Redesigning a nanobody against a DUF7674 domain protein

The target was a DUF7674 domain-containing protein from Pseudomonadota: MSTNHQDDLLAELVKIFPEFRAVWEEENEDEEFRSSSLHSVYMSFLPFVAVAHPTQKQWQLLADHLSEAVASGADRENAADTCFLEHLHQVRLNKILRPLLSKAALAYVRV

The starting binder was a nanobody of 125 residues: DVQLVESGGGLVQPGGSLRLSCAASGRTFSNLVMGWFRQAPGKEREFVVAILGVPIIKDAVSLEGRFTISRDNAKNTVYLQINSLRPEDTAVYYCASGSLRYFLSIGRLSSVRYWGQGTLVTVSS

Structure prediction before any mutation:
């Protein structure tokens, strides 16, 4: 059995949002648009959250996940920043998440 | 796969309005980035507007507030309302959809996964 960083991240996000697994599978059905990276998981996840109508518990769990990814550093931090946190304003999620994030994660969120 | 079928094109006078419709089938509609492109005679196909939860409005064509996109997830349909039509709006209008992953690039032709056949809008006095 082969595991990569993408699968671990996907499992973490699906634990918070079970419906994302089907969305991820649909996103990778077409070979032309298929991708396999931490960045691609976050890039598919961000617009999904924008239309998913998260509960307050899901918002808090997501904020905790993002704050931990930033605290972990390296590839986890880079992906969480470049493919999620810095784009929150483009899907109108910045106002909801800003008060829930750690100070370190908040530093990546544009206004 | 997704199929997109446009309707609502036609001949209108300058200053008039049209509402274009695009019916989608084949996948969960709410998980698609939906948008409109247009192609005037002799010109390249160009981005007009897109929607994901809220409108994703890109520059150039849709500025001036004349183009409004909306979607009805219950009917699997996206709409383009075009007001204050001008002769330069004459074009074939294409419904388009792209993957969620590349939603920030939806205005690029290469980011479109599915195209409709197009509906012709002619603006003539």
């Amino acid at each position: 059995m082969s595991t990569n960083h993408q699968d671990d991240l996907l499992a973490e996000l699906v634990k918070i949002f079970p419906e994302f697994r089907a969305v991820w599978e649909e996103e990778n059905e077409d070979e032309e648009f298929r991708s396999s990276s931490l960045h691609s998981v976050y890039m598919s996840f961000l617009p999904f959250v924008a239309v998913a109508h998260p509960t307050q518990k899901q918002w808090q769990l997501l904020a905790d996940h993002l704050s931990e990814a930033v605290a972990s550093g390296a590839d986890r931090e880079n992906a969480a920043d470049t493919c999620f946190l810095e784009h929150l304003h483009q899907v109108r999620l910045n106002k909801i998440l800003r008060p829930l994030l750690s100070k370190a994660a908040l530093a990546y969120v544009r206004v | 796969d997704v199929q997109l079928v446009e309707s609502g094109g036609g001949l209108v006078q300058p200053g008039g309005s049209l509402r274009l419709s695009c019916a989608a089938s084949g996948r969960t509609f709410s998980n698609l980035v939906m948008g409109w492109f247009r192609q005037a005679p002799g010109k390249e196909r160009e981005f007009v507007v897109a929607i994901l939860g809220v409108p994703i409005i890109k520059d150039a064509v849709s500025l001036e507030g004349r183009f409004t996109i909306s979607r009805d997830n219950a009917k699997n349909t996206v709409y383009l309302q075009i007001n204050s039509l001008r002769p330069e709006d004459t074009a074939v209008y294409y419904c388009a959809s792209g993957s969620l992953r590349y939603f920030l690039s939806i205005g690029r032709l290469s980011s479109v996964r599915y195209w409709g056949q197009g509906t012709l809008v002619t603006v003539s006095s």

The site had a polar side, where the target's acidic E26, E27, E29 and D30 lay near F33, and a largely hydrophobic side formed by its helical residues M43, L46, P47, F48, V51 and V91. The nanobody reached both mainly through CDR3, its third binding loop, with further contacts from CDR1 and CDR2.

Numbering runs sequentially along each chain and follows no antibody scheme. All structures and effects described here were computed, and none was measured by experiment. Each variant was built on the best design up to that point, called the working design.

The first variant combined L100R and R101Q in CDR3. The binder's L100 had rested against target E27 and P47, while R101 reached among W24, S35, S40 and M43 and hydrogen bonded to N28, S44 and the backbone of F33. Against the target, the pair made for a far worse predicted binder. The variant could not be placed with confidence, so there were no new contacts to read. Glutamine may have been too short to replace arginine, or a charge unwelcome beside target P47.

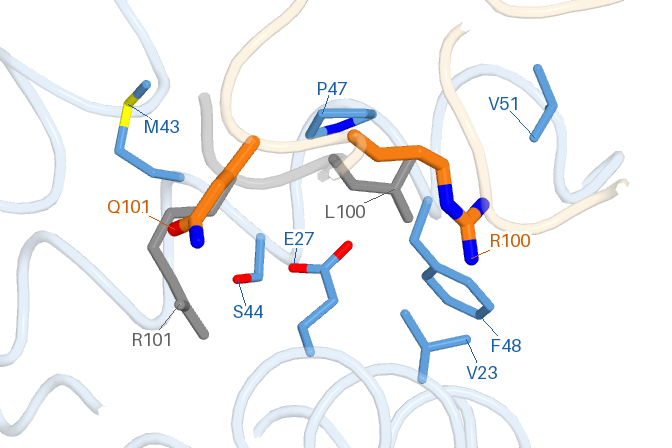
L100R and R101Q, with old side chains in gray, new ones in orange and target residues, including E27, S44 and P47, in blue. In every panel, a dashed line is a polar contact in that particular model; the discussion ignores those that don't recur across predictions.

S99Y replaced a CDR3 serine that only grazed target E27. Given this substitution, the binder was predicted to bind far better, and the variant became the working design. The tyrosine lay against target E27, D30 and F33 and hydrogen bonded to E29. Elsewhere, binder Y102 gained a hydrogen bond to the backbone of target F33. The large ring probably filled space that serine had left empty, while its hydroxyl suited the acidic surroundings.

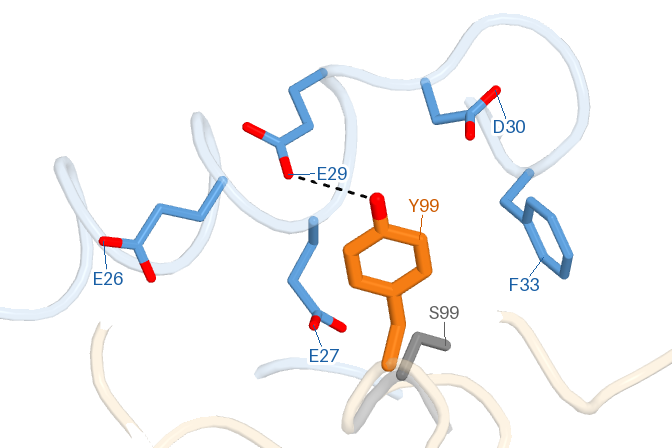
S99Y beside target E27, E29, D30 and F33.

V54R in CDR2 came with F103I in CDR3. The valine had lightly brushed target V51, and the phenylalanine had sat against M43, L46, P47 and V91. The predicted effect on affinity was detrimental. The arginine found no lasting partner, and the isoleucine kept only P47. A smaller side chain likely covered too little of this hydrophobic patch, although V54R may have contributed.

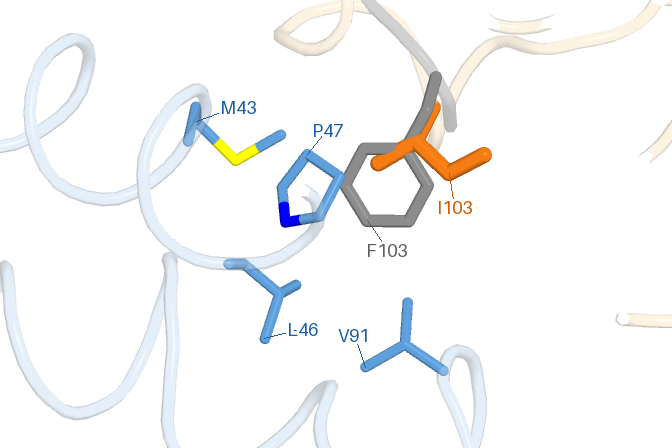
F103I with target M43, L46, P47 and V91.

Y99S and Y102D exchanged two CDR3 tyrosines, the first lying across target E27, D30 and F33, the second touching F33 and bonding to its backbone. According to the structural model, the pair greatly decreased binding. The serine hydrogen bonded to target E27, but the aspartate held on to nothing. Taking both rings away from F33 was a plausible cause, as was adding negative charge near an acidic surface.

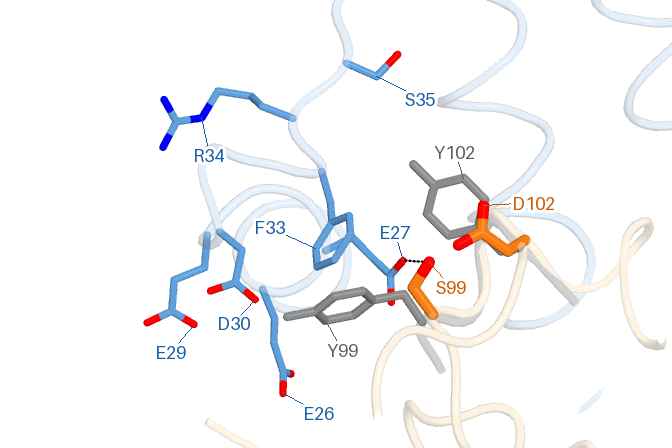
Y99S and Y102D near target E27, D30 and F33.

R101L was paired with S111A, also in CDR3. The arginine had hydrogen bonded to target E27, N28, F33 and S44, whereas the serine scarcely reached F33. The change hurt predicted binding badly, and no reliable binding position emerged. Leucine's side chain cannot form hydrogen bonds, which made the loss of arginine the likelier explanation.

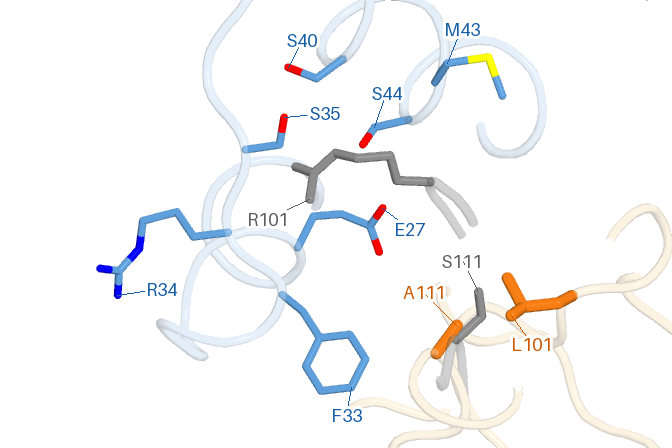
R101L and S111A, laid onto the earlier design's pose, with target E27, F33 and S44.

Another variant joined P55G in CDR2 to Y99R. The proline had just skimmed target A50 and R92, and the tyrosine had covered E27, D30 and F33. These substitutions made for an essentially unchanged binder in the prediction and were not kept. The arginine formed salt bridges with target D30 and E31, and the glycine's backbone hydrogen bonded to R92. Charge pairing may have made up for the lost contact between tyrosine and F33.

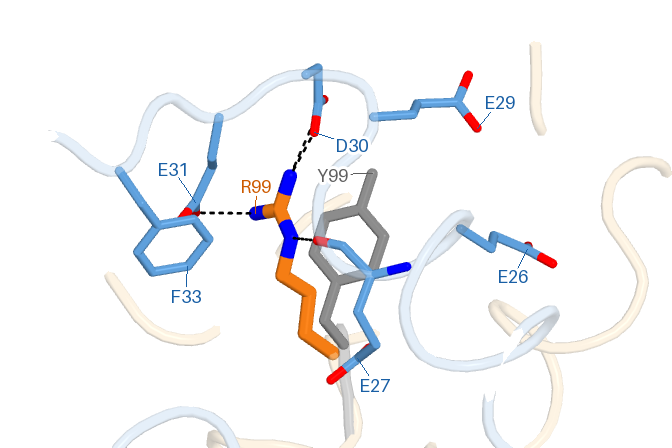
Y99R among target E27, D30, E31 and F33.

L100I and R101T altered the leucine that touched target E27, P47 and F48 and the arginine that bonded to N28 and S44. With both, the nanobody was expected to bind far worse, and its position on the target became uncertain. Threonine is polar but probably too short to reach arginine's partners. Both new residues also branch close to the backbone, which may have strained the loop.

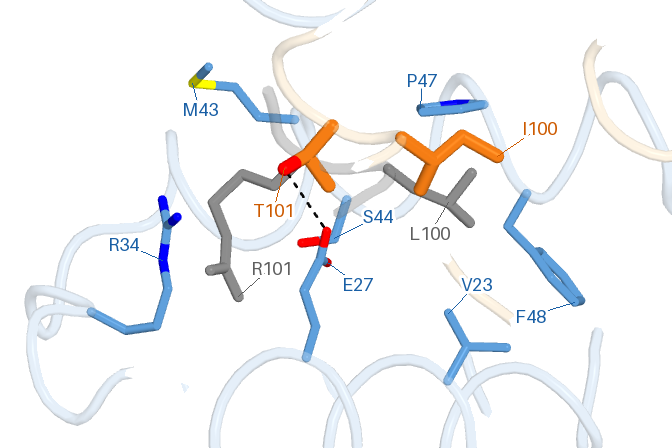
L100I and R101T with target E27, S44, P47 and F48.

G53D gave a side chain to a CDR2 glycine in marginal contact with target V51. Essentially no effect on affinity was expected, and the glycine stayed. The aspartate leaned against V51, while binder Y99 lost its hydrogen bond to target E29. A carboxylate presumably had little to gain from a hydrophobic neighbor.

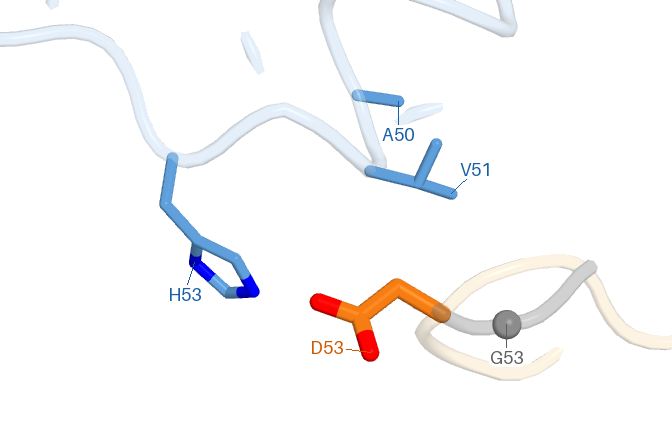
G53D near target A50, V51 and H53.

R27N replaced the CDR1 arginine that formed salt bridges with target E26 and E29. In the model, this decreased binding. Asparagine made no stable contact, although binder T28 now touched E26. The acidic edge of the site seemed to favor a long, positively charged side chain over a short, neutral one.

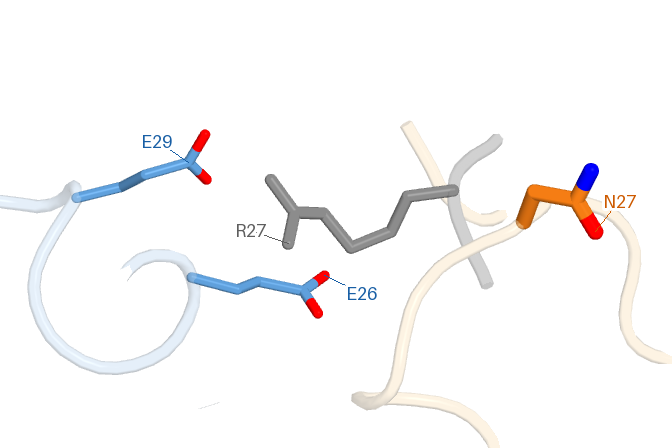
R27N with target E26 and E29.

R27T changed the same arginine together with R113Y in CDR3, where the old residue had lain against target F33 and formed a salt bridge with D30. The double change was computed to hurt binding severely, leaving no trustworthy arrangement of the complex. Removing positive charge from both loops probably weakened the match to the acidic surface, though the share due to R113Y was not isolated.

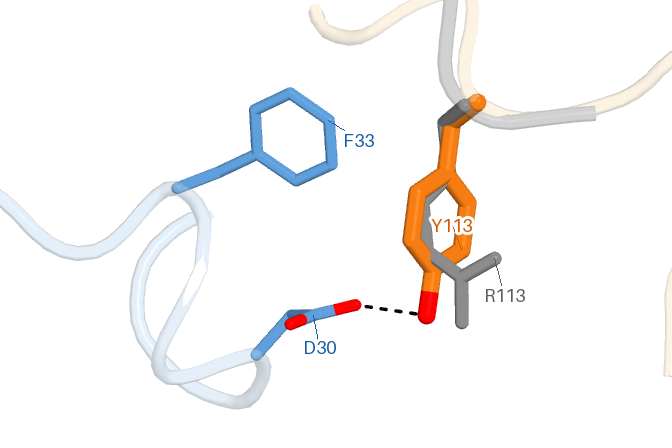
R113Y beside target D30 and F33.

V54L and R101H changed the valine at the fringe of target V51 and the arginine bonded to E27, N28, F33 and S44. Together they made for a much poorer predicted binder, which could not be reliably positioned. Histidine can hydrogen bond, but it is shorter than arginine and mostly uncharged, so it likely could not sustain the same network.

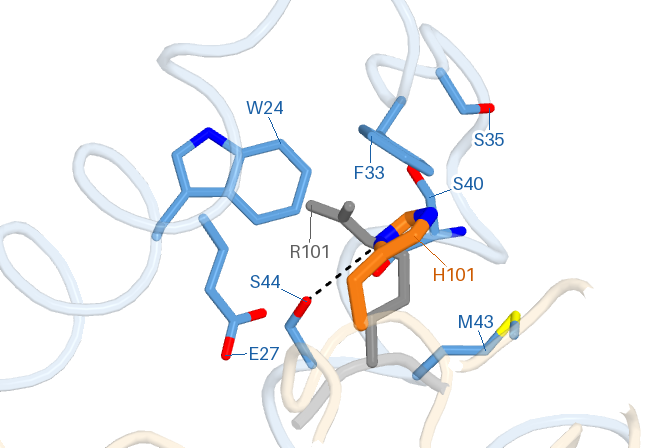
R101H among target W24, E27, F33 and S44.

S110V replaced a CDR3 serine that had only a glancing contact with target F33. With valine there, the nanobody was predicted to bind far worse. The new residue did not engage the target, and other contacts faded: binder N31 and Y99 lost hydrogen bonds to target E26 and E29, respectively, and binder R113 no longer pressed against D30. The serine's own contact did not explain so large a drop; a shift in loop shape was one possibility.

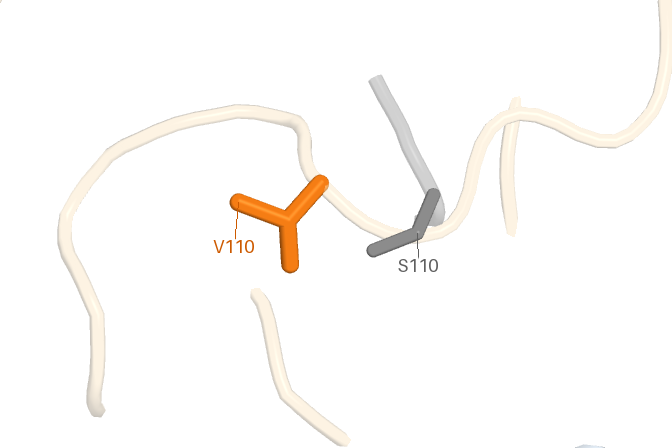
S110V, with the old binder laid onto the new pose and no target residue near enough to draw.

P55L in CDR2 was combined with G98A in CDR3. The proline had been just within reach of target A50 and R92, and the glycine had no regular contact. The computed effect on affinity was beneficial, and this became the working design. Leucine settled against target V91 and R92, while alanine stayed out of contact. Binder L104 picked up target Q90, though binder F103 lost M43 and L46. Leucine probably extended the hydrophobic interface, but alanine could also have helped by stiffening CDR3.

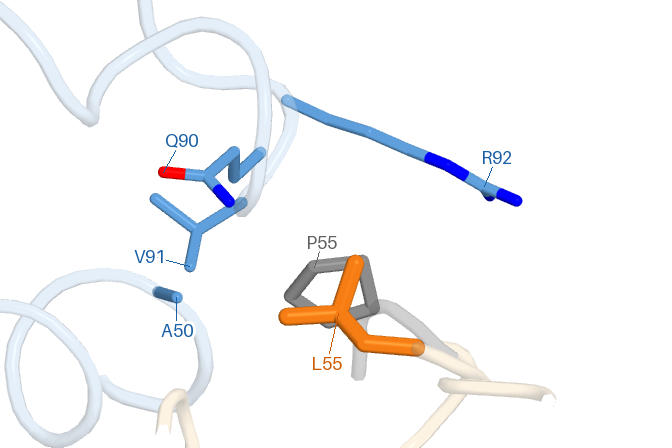
P55L with target A50, Q90, V91 and R92.

Y99R and L100Y replaced the tyrosine over target E27, D30 and F33 and the leucine against E27, P47 and F48. According to the model, binding decreased sharply. The arginine formed a salt bridge with target D30 and the new tyrosine touched V23, P47 and F48, but binder R101 and Y102 lost their respective hydrogen bonds to target S44 and F33. Since Y99R had been tolerated alongside P55G, Y100 was the stronger suspect. Its hydroxyl may have fitted poorly among hydrophobic residues and displaced its neighbors.

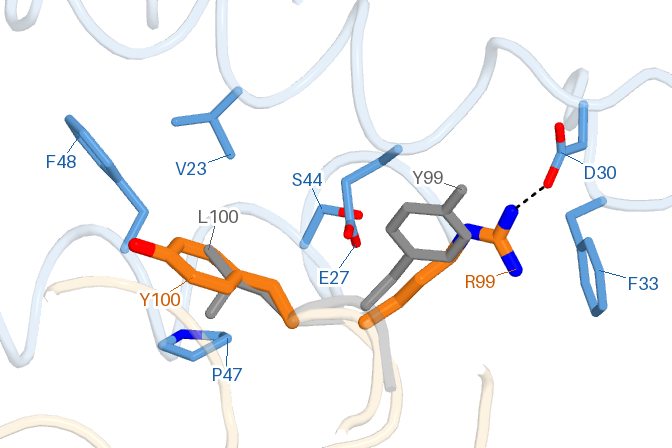
Y99R and L100Y near target V23, D30, F33, P47 and F48.

F103N put a small polar residue in place of the ring that now rested on target P47 and V91. The change hurt predicted binding. Asparagine retained only P47, just as isoleucine had, suggesting that this position needed bulk to span the hydrophobic patch.

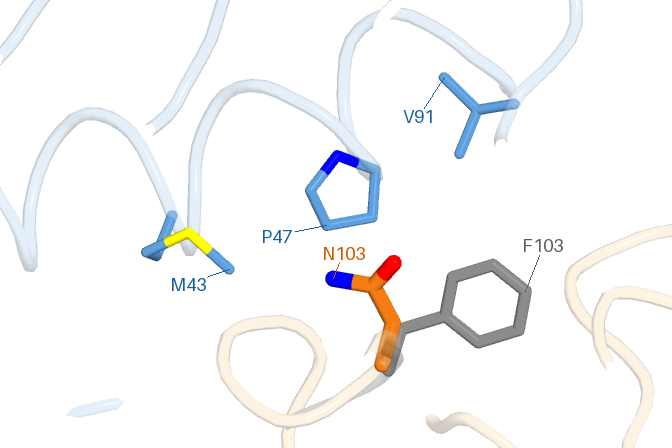
F103N with target M43, P47 and V91.

L100F and F103W changed the leucine beside target E27, P47 and F48 and the phenylalanine on P47 and V91. Against the target, they made for a better predicted binder, which became the working design. F100 kept the backbone hydrogen bond to target E27 and lay against P47, F48 and V51, while W103 spread across M43, P47, H87, Q90 and V91. Binder R101 gained contact with target W24 and a salt bridge to E27, although binder R27 lost its bridge to E29. The larger side chains probably covered the hydrophobic surface more fully, without tyrosine's hydroxyl at position 100. Neither substitution was tested alone.

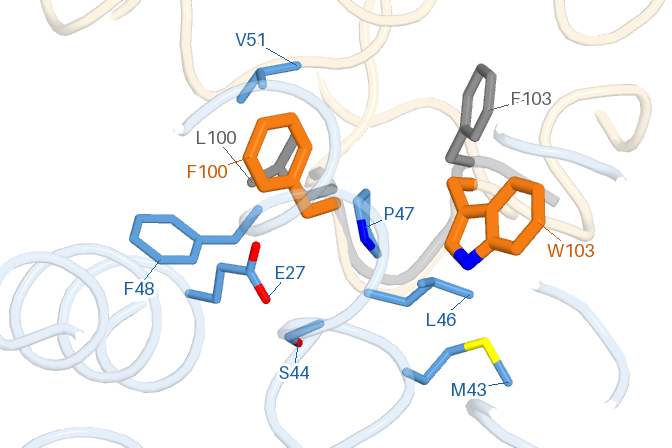
L100F and F103W with target E27, M43, P47, F48 and V51.

V112M lengthened a CDR3 residue that only brushed target F33. Given methionine, the nanobody was expected to bind about the same, so valine was retained. The contact remained just as faint, suggesting that the extra length had nothing useful to reach.

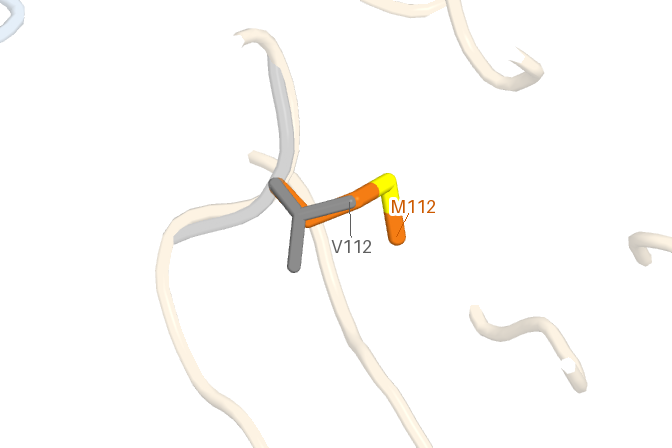
V112M, with no target residue close enough to be shown.

V112R changed that same valine in combination with R101H, at the arginine now salt bridged to target E27 and hydrogen bonded to N28, F33 and S44. The predicted effect on affinity was strongly detrimental, and the model settled on no convincing complex. As with the other variants lacking R101, a broken polar network was the likely cause, though V112R could not be ruled out.

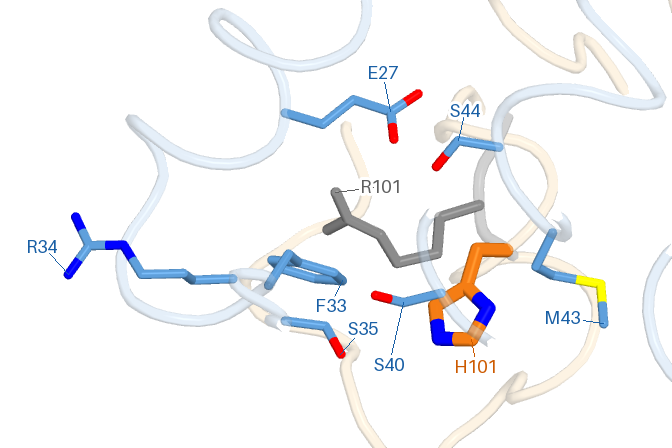
R101H, laid onto the earlier design's pose, with target E27, F33, S35 and S44.

The best design overall carried P55L, G98A, S99Y, L100F and F103W. Its interface was modelled with confidence, and it was predicted to bind far better than the starting nanobody.

Its sequence was: DVQLVESGGGLVQPGGSLRLSCAASGRTFSNLVMGWFRQAPGKEREFVVAILGVLIIKDAVSLEGRFTISRDNAKNTVYLQINSLRPEDTAVYYCASAYFRYWLSIGRLSSVRYWGQGTLVTVSS

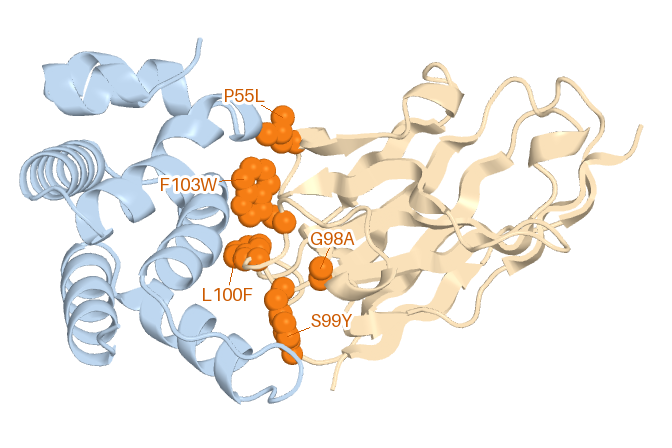
The whole final complex, with the target in pale blue, the binder in pale orange and the side chains that differ from the start as orange spheres.

Against this target, the predictions favored a CDR3 with arginine at 101 and aromatic residues around it. Every variant that replaced R101 fared far worse, although each carried a second substitution. Tyrosine at 99, covering target E27, D30 and F33, gave the clearest single gain, and tyrosine at 102 also engaged F33. On the hydrophobic side, the favored combination was phenylalanine at 100, tryptophan at 103 and leucine at 55, which arrived with alanine at 98, alongside the original leucines at 52 and 104. On the acidic side, it was arginines at 27 and 113, paired with target E26 and D30.

The predictions argued against shrinking the binder's side chain at 103, removing those arginines or putting valine at 110. Less certainly, because they came in pairs, they also argued against aspartate at 102 and arginine or tyrosine at 100. The preferred binder laid broad rings over the target's hydrophobic helices and met its acidic edge with positive charge and hydrogen bond donors.